# Shaping a minibinder against a peptidase S24/S26 domain protein

The target is a peptidase S24/S26A/S26B/S26C domain-containing protein from Thermodesulfobacteriota.

Target sequence: MEIDKVLEQIHAGVQFGVTMEADVIKPKGKFVPVFDAGAGEPSSFDDMGYPIGVSNQYEWVDYKGIDKNSFGVIIHGDSMSPIINEGDLAIIKPSETLENGSFCFAYSADGNRRVKRYYRYGETIVFRSENPKHKDIEINAKNTDSVRLYRVTRIIKKV

Starting binder sequence: MSLKERLANGEEDEEVEEAEEELIEAMLRNNLRIVKSKMAKEKKSPEELVNEVSAKMIDVALKNVVKDPERFEKVKARFLEGAEEVLKELQQ

Here is the predicted structure of the unmutated complex.
Amino acid sequence: MEIDKVLEQIHAGVQFGVTMEADVIKPKGKFVPVFDAGAGEPSSFDDMGYPIGVSNQYEWVDYKGIDKNSFGVIIHGDSMSPIINEGDLAIIKPSETLENGSFCFAYSADGNRRVKRYYRYGETIVFRSENPKHKDIEINAKNTDSVRLYRVTRIIKKV
Amino acid sequence: MSLKERLANGEEDEEVEEAEEELIEAMLRNNLRIVKSKMAKEKKSPEELVNEVSAKMIDVALKNVVKDPERFEKVKARFLEGAEEVLKELQQ
Repeated sequence: MEIDKVLEQIHAGVQFGVTMEADVIKPKGKFVPVFDAGAGEPSSFDDMGYPIGVSNQYEWVDYKGIDKNSFGVIIHGDSMSPIINEGDLAIIKPSETLENGSFCFAYSADGNRRVKRYYRYGETIVFRSENPKHKDIEINAKNTDSVRLYRVTRIIKKV
Repeated sequence: MSLKERLANGEEDEEVEEAEEELIEAMLRNNLRIVKSKMAKEKKSPEELVNEVSAKMIDVALKNVVKDPERFEKVKARFLEGAEEVLKELQQ
């Protein structure tokens, strides 16, 4: 039985589906689990790309650019400064396709976690920082077996 | 005040009640995902895993989101009811 069926029985059909990823923002939203590498969890992802671990933080996010599999990560470091800064919340949508110029969450098997701009030119993937102090990282598309790449669809700024 | 803050503080209106339901759903979805992953790697029963993960989620997550004691107990009870449905699904 699908997990969504179980939740529907519990929820009594009150769930608002995601109706749009368009410009119009619905007044309803969803809680997404937030993961902070500084808190030490999660340390891994399952086969579907979802973080394995109990989140200690849930954030209310409107429906634009999320779905039931979306999650948040707290940004650390300055590689995307000034566009994305320390403490900002990146909302990840694993189901959405990456395009050139997209913000991308990259999680490697060694636990390295980064948000960068994604570019692909043939067999070359380029991860580009917004902060010019950080150099581009290039990898061969054939070498991505140990890296999971997911679209960042929202940035929620820390006040 | 944000909707999250209004929920945390025990405000009662239709919008907050819908947010409460969404919180419970998100927690239950996460619970099931964690338990399924652990079942593949650990020798614990589904019941042990659901109880373990649920207790940790209440202790770590729910107390951080809901500050009002009365609402906390309401949400905890509803979440645990949903966790029993998760367990029934896993035992089939």

Binding was never measured, and every structure and effect described here is a computed prediction.

## Binder helices 2 and 3 along the target surface

Step 1. True or false: A19Y+E25D+M27A strengthens the binder's hold on the target?

Result: False; predicted binding gets far weaker. In the starting design, which is the template, binder A19 lies against target W60, E25 against target H11 and M27 against target Y58. The variant cannot be placed reliably, so its contacts are unknown. Tyrosine may crowd the tryptophan, and alanine may leave target Y58 uncovered. The template stays, as it does unless a step improves on it.

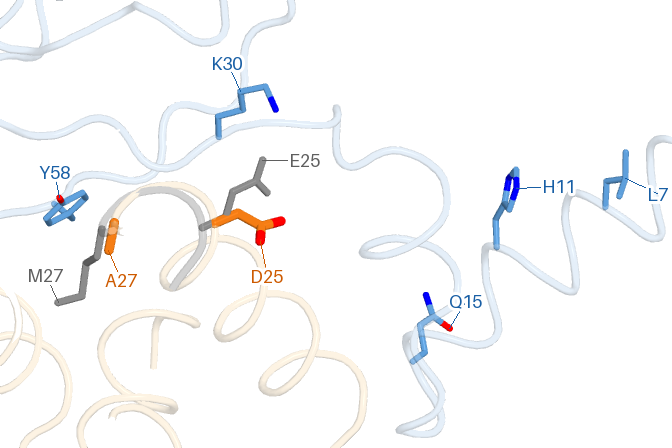
E25D and M27A near target H11 and Y58, with old side chains in gray, new ones in orange and target residues in blue. Dashes in these pictures mark polar contacts in a single prediction; some don't hold up in repeat predictions, and the text doesn't count them.

Step 2. Is L23K+A26G+M57S something I'd regret ordering?

Result: Probably; modelled binding is much worse. Binder L23 and A26 cover target F31 and Y58 in the template, while M57 rests on target V54. No dependable pose emerges for the variant. Putting charge on an aromatic patch, flexible glycine in a helix and small, polar serine in place of methionine could each do harm.

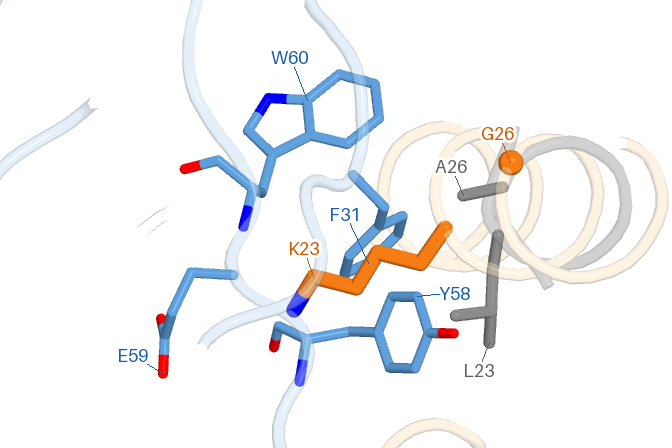
L23K and A26G laid onto the template's pose, beside target F31, Y58 and W60.

Step 3. Does A19M+R33Q+K41R do anything to binding at all?

Result: Yes, it is predicted to weaken it. Binder M19 reaches target F31 as well as W60, but binder K4 loses F31. Binder Q33 keeps the arginine's packing against target Y50 without its hydrogen bond to N69. Binder position 41 makes no lasting contact either way. Either loss might outweigh the extra packing.

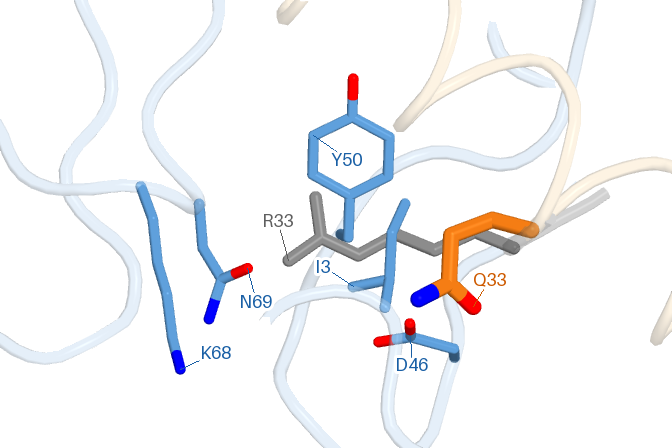
R33Q beside target D46, Y50 and N69.

Step 4. Would K56Q tighten or loosen the grip on the target?

Result: Neither, likely; the prediction is about the same. Glutamine gives up the lysine's salt bridge with target E41 and still leans on target V54. Because the mutation comes alone, it suggests that this charge pair contributes little.

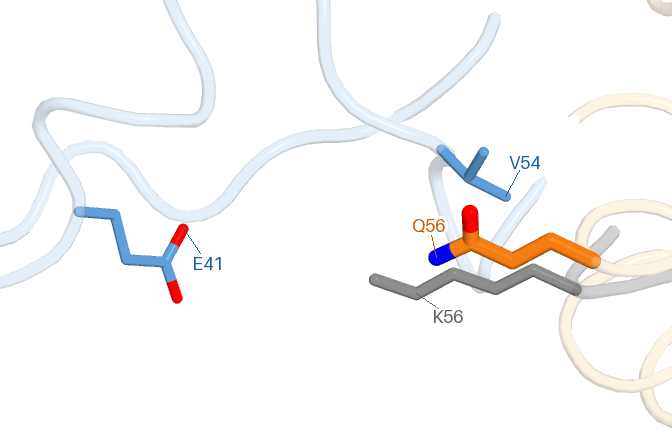
K56Q with target E41 and V54.

## Around target F31, Y58 and W60

Step 5. How does A19V+L23V+K56M stack up against the template?

Result: Far behind it in predicted binding. The template sets binder A19 on target W60, L23 on target F31 and Y58, and K56 on target V54 and E41. The variant's placement is too uncertain to compare. Valine branches close to the backbone, suits helices less well and has less reach than leucine, so it may fit this patch poorly.

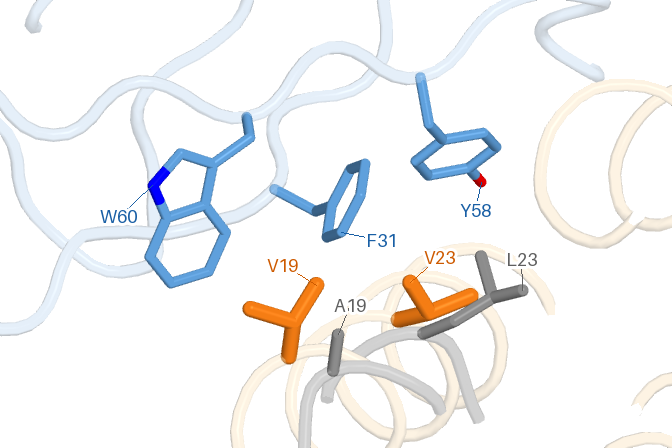
A19V and L23V with target F31, Y58 and W60.

Step 6. True or false: E22F+V65E+E89A strengthens binding?

Result: False; computed binding gets weaker. Binder F22 touches target P27 and W60 but cannot keep the salt bridge with K30. Binder E65 trades packing on target Y58 for a hydrogen bond to its backbone, and A89 keeps target V6 while dropping M1. Binder K4 also stops packing against target F31 and E59, and A19 leaves target W60, hinting that the whole patch sits less snugly.

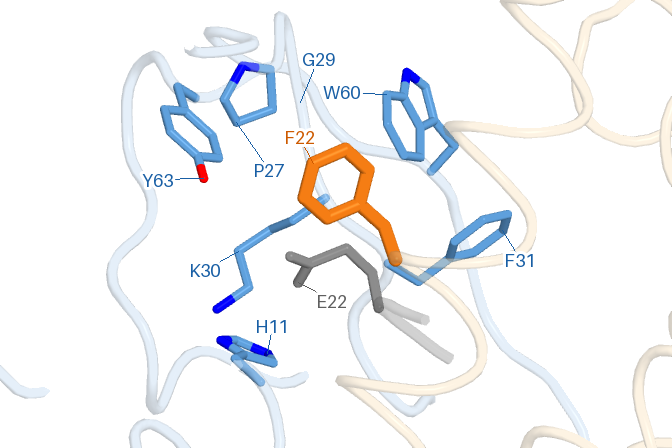
E22F among target P27, K30 and W60.

Step 7. Would I regret ordering L3F, binding-wise?

Result: Probably; binding is expected to worsen. Both side chains rest on target W60. Although binder V65 gains target F31, binder K4 loses its packing on target F31 and E59 and its hydrogen bond to the Y58 backbone. The bulkier ring seems to cost its neighbour a good position.

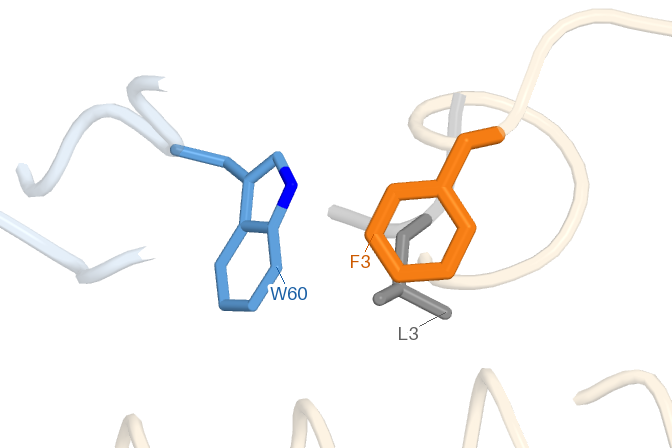
L3F against target W60.

## The target's N-terminal helix and the Y50 to V54 stretch

Step 8. Does L32Y do anything to binding?

Result: Yes, it strengthens predicted binding, and the variant becomes the template. Leucine meets target I3, whereas tyrosine spans I3 and M1. Binder E89 shifts from target M1 to the like-charged E2, while binder E25 and V65 lose target H11 and Y58, respectively. Broader coverage of the tip of the target helix may more than repay those costs.

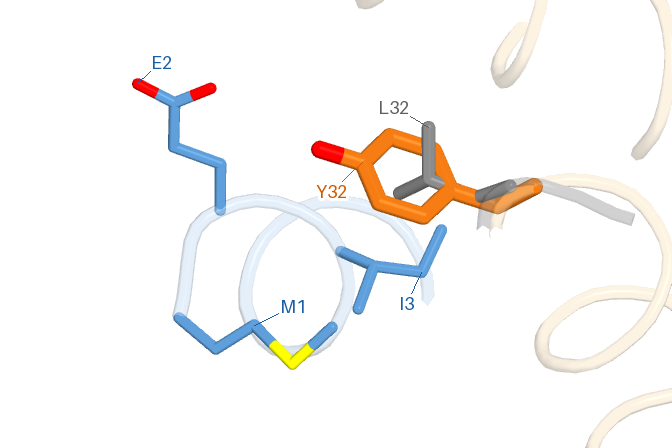
L32Y beside target M1, E2 and I3.

Step 9. Would R29F+I34T+A40K tighten or loosen the grip?

Result: Tighten it, by the prediction, so these mutations join L32Y in the template. Binder R29 pairs with target D4 and touches L7 and K68. Phenylalanine instead nestles among target I3, Y50 and K68, removing a positive charge from beside that lysine. Binder T34 replaces packing on target G53 and V54 with a hydrogen bond to the G53 backbone, and position 40 stays out of regular contact.

Binder N30 moves its hydrogen bond from target Y58 to Y50 and packs there too. Binder E22 loses its salt bridge with target K30, and E85 leaves target I10. A better fit around target Y50 and G53 is plausible, though no single mutation can take the credit.

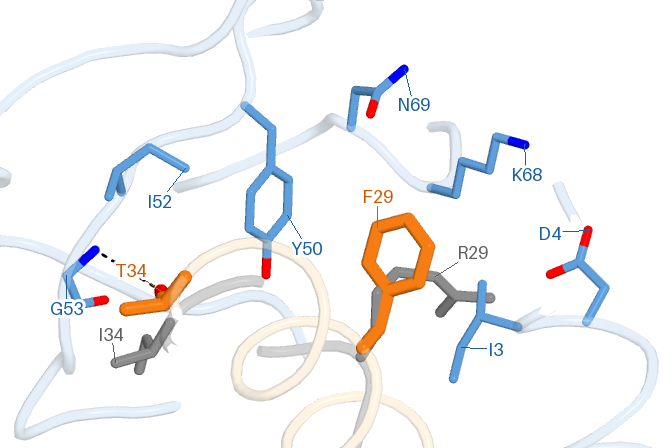
R29F and I34T with target I3, Y50, G53 and K68.

Step 10. How does L3I+M57T+V86I compare with the template?

Result: Behind it on modelled binding. Binder I3 retains target W60, and I86 packs against target I10 where valine only grazes target I3. Binder T57, however, scarcely reaches target V54, and binder F29 and N30 come away from target Y50. New salt bridges from binder E22 and K40 to target K30 and D47 apparently fail to compensate.

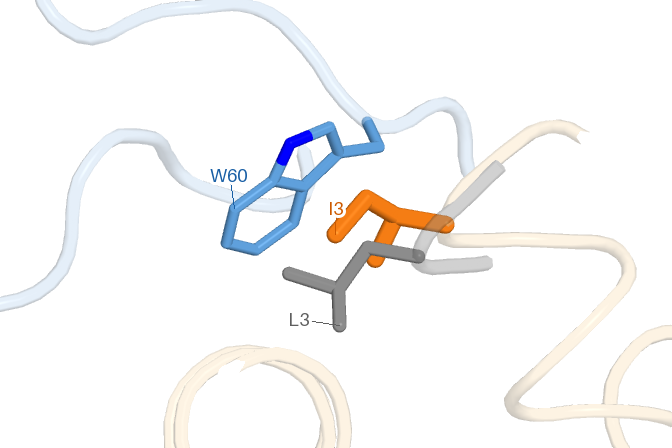
L3I against target W60.

Step 11. True or false: E25D+R33W+R78K strengthens binding?

Result: False; predicted binding falls sharply. Binder W33 spreads over target I3, L7, D46 and Y50, but forfeits the arginine's salt bridge with D46 and hydrogen bond to N69. The shorter binder D25 touches target H11 and V14 without hydrogen bonding to H11, and K78 loses a faint contact with target V14. Added bulk appears a poor substitute for these polar links.

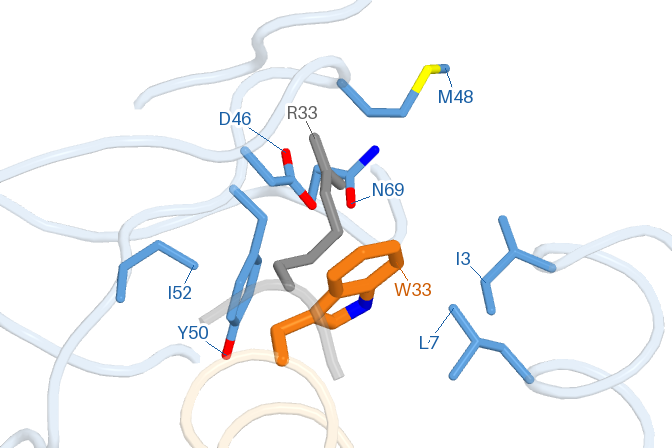
R33W among target I3, L7, D46, Y50 and N69.

Step 12. Is L3I+N30Q+Y32L an order I'd regret?

Result: Probably; computed binding gets worse. The longer binder Q30 hydrogen bonds to the backbone of target P51 and G53 but lacks the asparagine's hold on Y50. Binder L32 keeps target I3 and adds V6, while binder I3 stays on target W60. Losing target Y50 and undoing step 8 may both contribute.

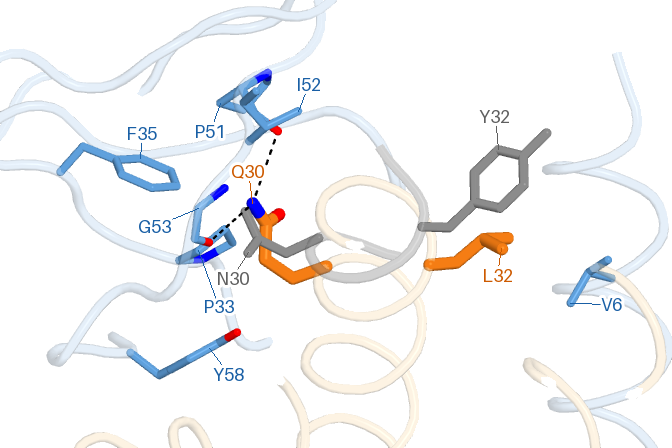
N30Q and Y32L with target V6, P51 and G53.

## Target V54, Y58 and D46

Step 13. Does M57T by itself do anything to binding?

Result: Yes, it weakens it in the prediction. Methionine lies against target V54, which threonine only brushes. As in step 10, binder F29 and N30 lose target Y50, even as binder E22 regains its salt bridge with target K30. The long side chain probably helps seat the neighbouring helix, and its loss could account for that earlier decline.

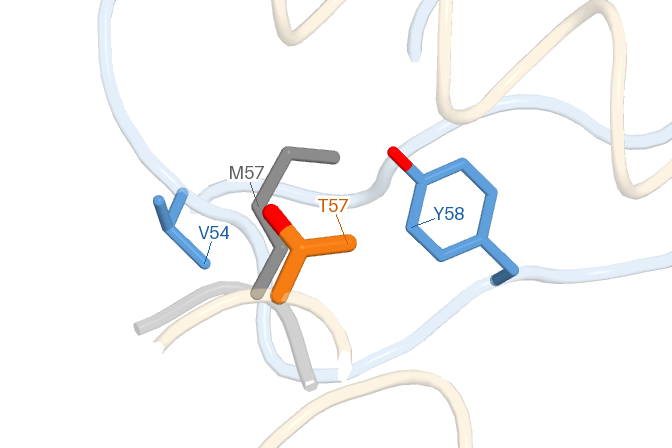
M57T with target V54 and Y58.

Step 14. Would V53L+A61L+G82L tighten or loosen the hold?

Result: Loosen it greatly, as modelled. Binder A61 sits against target Y58, yet the larger leucine finds no stable contact. Binder L53 still just skims target V54, and L82 makes fuller contact with target I10. Binder N30 loses target Y50, and K4 stops packing on target E59. Enlarging these side chains may distort the binder's helical bundle.

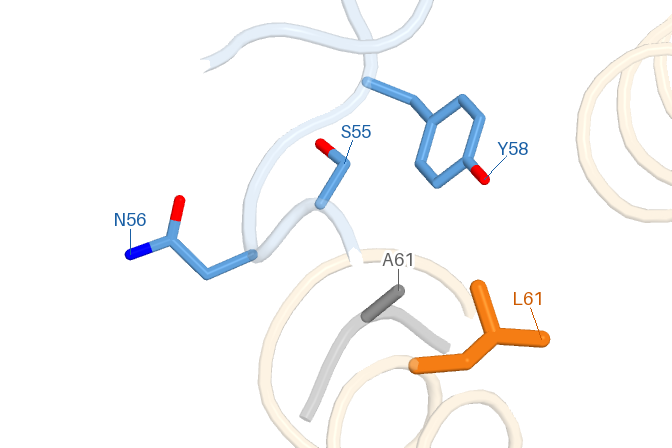
A61L near target S55, N56 and Y58.

Step 15. How does E14D+E25S+R33M stack up against the template?

Result: Far behind it in expected binding. Binder M33 lies against target D46 and Y50 with neither the salt bridge nor the hydrogen bond to N69. Binder S25 bonds to the backbone of target E2 instead of to H11, and binder F29 loses target K68 and gains V6, suggesting a shifted interface. Binder position 14 has no persistent contact in either form.

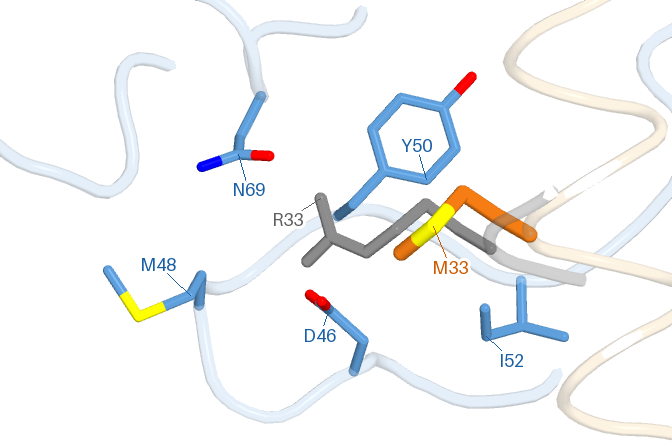
R33M beside target D46, Y50 and N69.

## The whole interface

The best design carries L32Y from step 8 and R29F+I34T+A40K from step 9. It is predicted to bind far better than the start, with a confidently modelled interface.

Final binder sequence: MSLKERLANGEEDEEVEEAEEELIEAMLFNNYRTVKSKMKKEKKSPEELVNEVSAKMIDVALKNVVKDPERFEKVKARFLEGAEEVLKELQQ

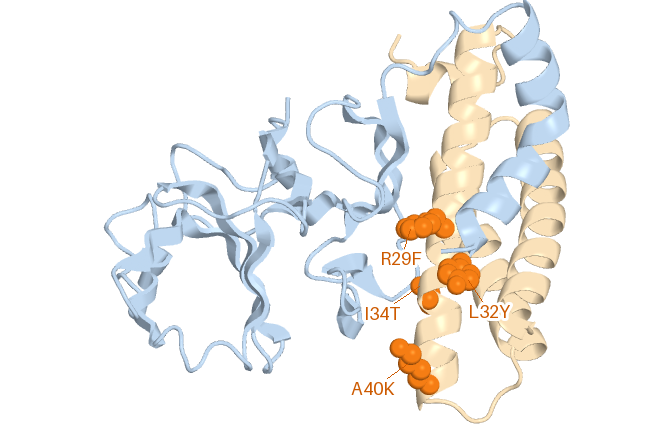
The final complex, with the target in pale blue, the binder in pale orange and the side chains changed by R29F, L32Y, I34T and A40K as orange spheres.

What does this target want from a binder?

Over target F31, Y58 and W60, the predictions favor close nonpolar packing: leucines at binder positions 3, 7 and 23, methionine at 27, and alanines at 19, 26 and 61, with binder K4 reaching target E59 and the Y58 backbone. Near target I3 and Y50, they favor aromatic side chains at binder 29 and 32, alongside polar N30, R33 and T34 for target Y50, D46, N69 and G53. Binder E25 suits target H11, and the long M57 suits target V54.

Single mutations support L3, Y32 and M57 most directly and suggest that the charge on binder K56 is dispensable; the other preferences rest on grouped mutations or modelled contacts alone. The predictions argue against phenylalanine at binder position 3, shortening M57, enlarging the interface alanines, or replacing L23 or R33. They also favor keeping neighbours seated, since a mutation that adds contacts often loses others nearby.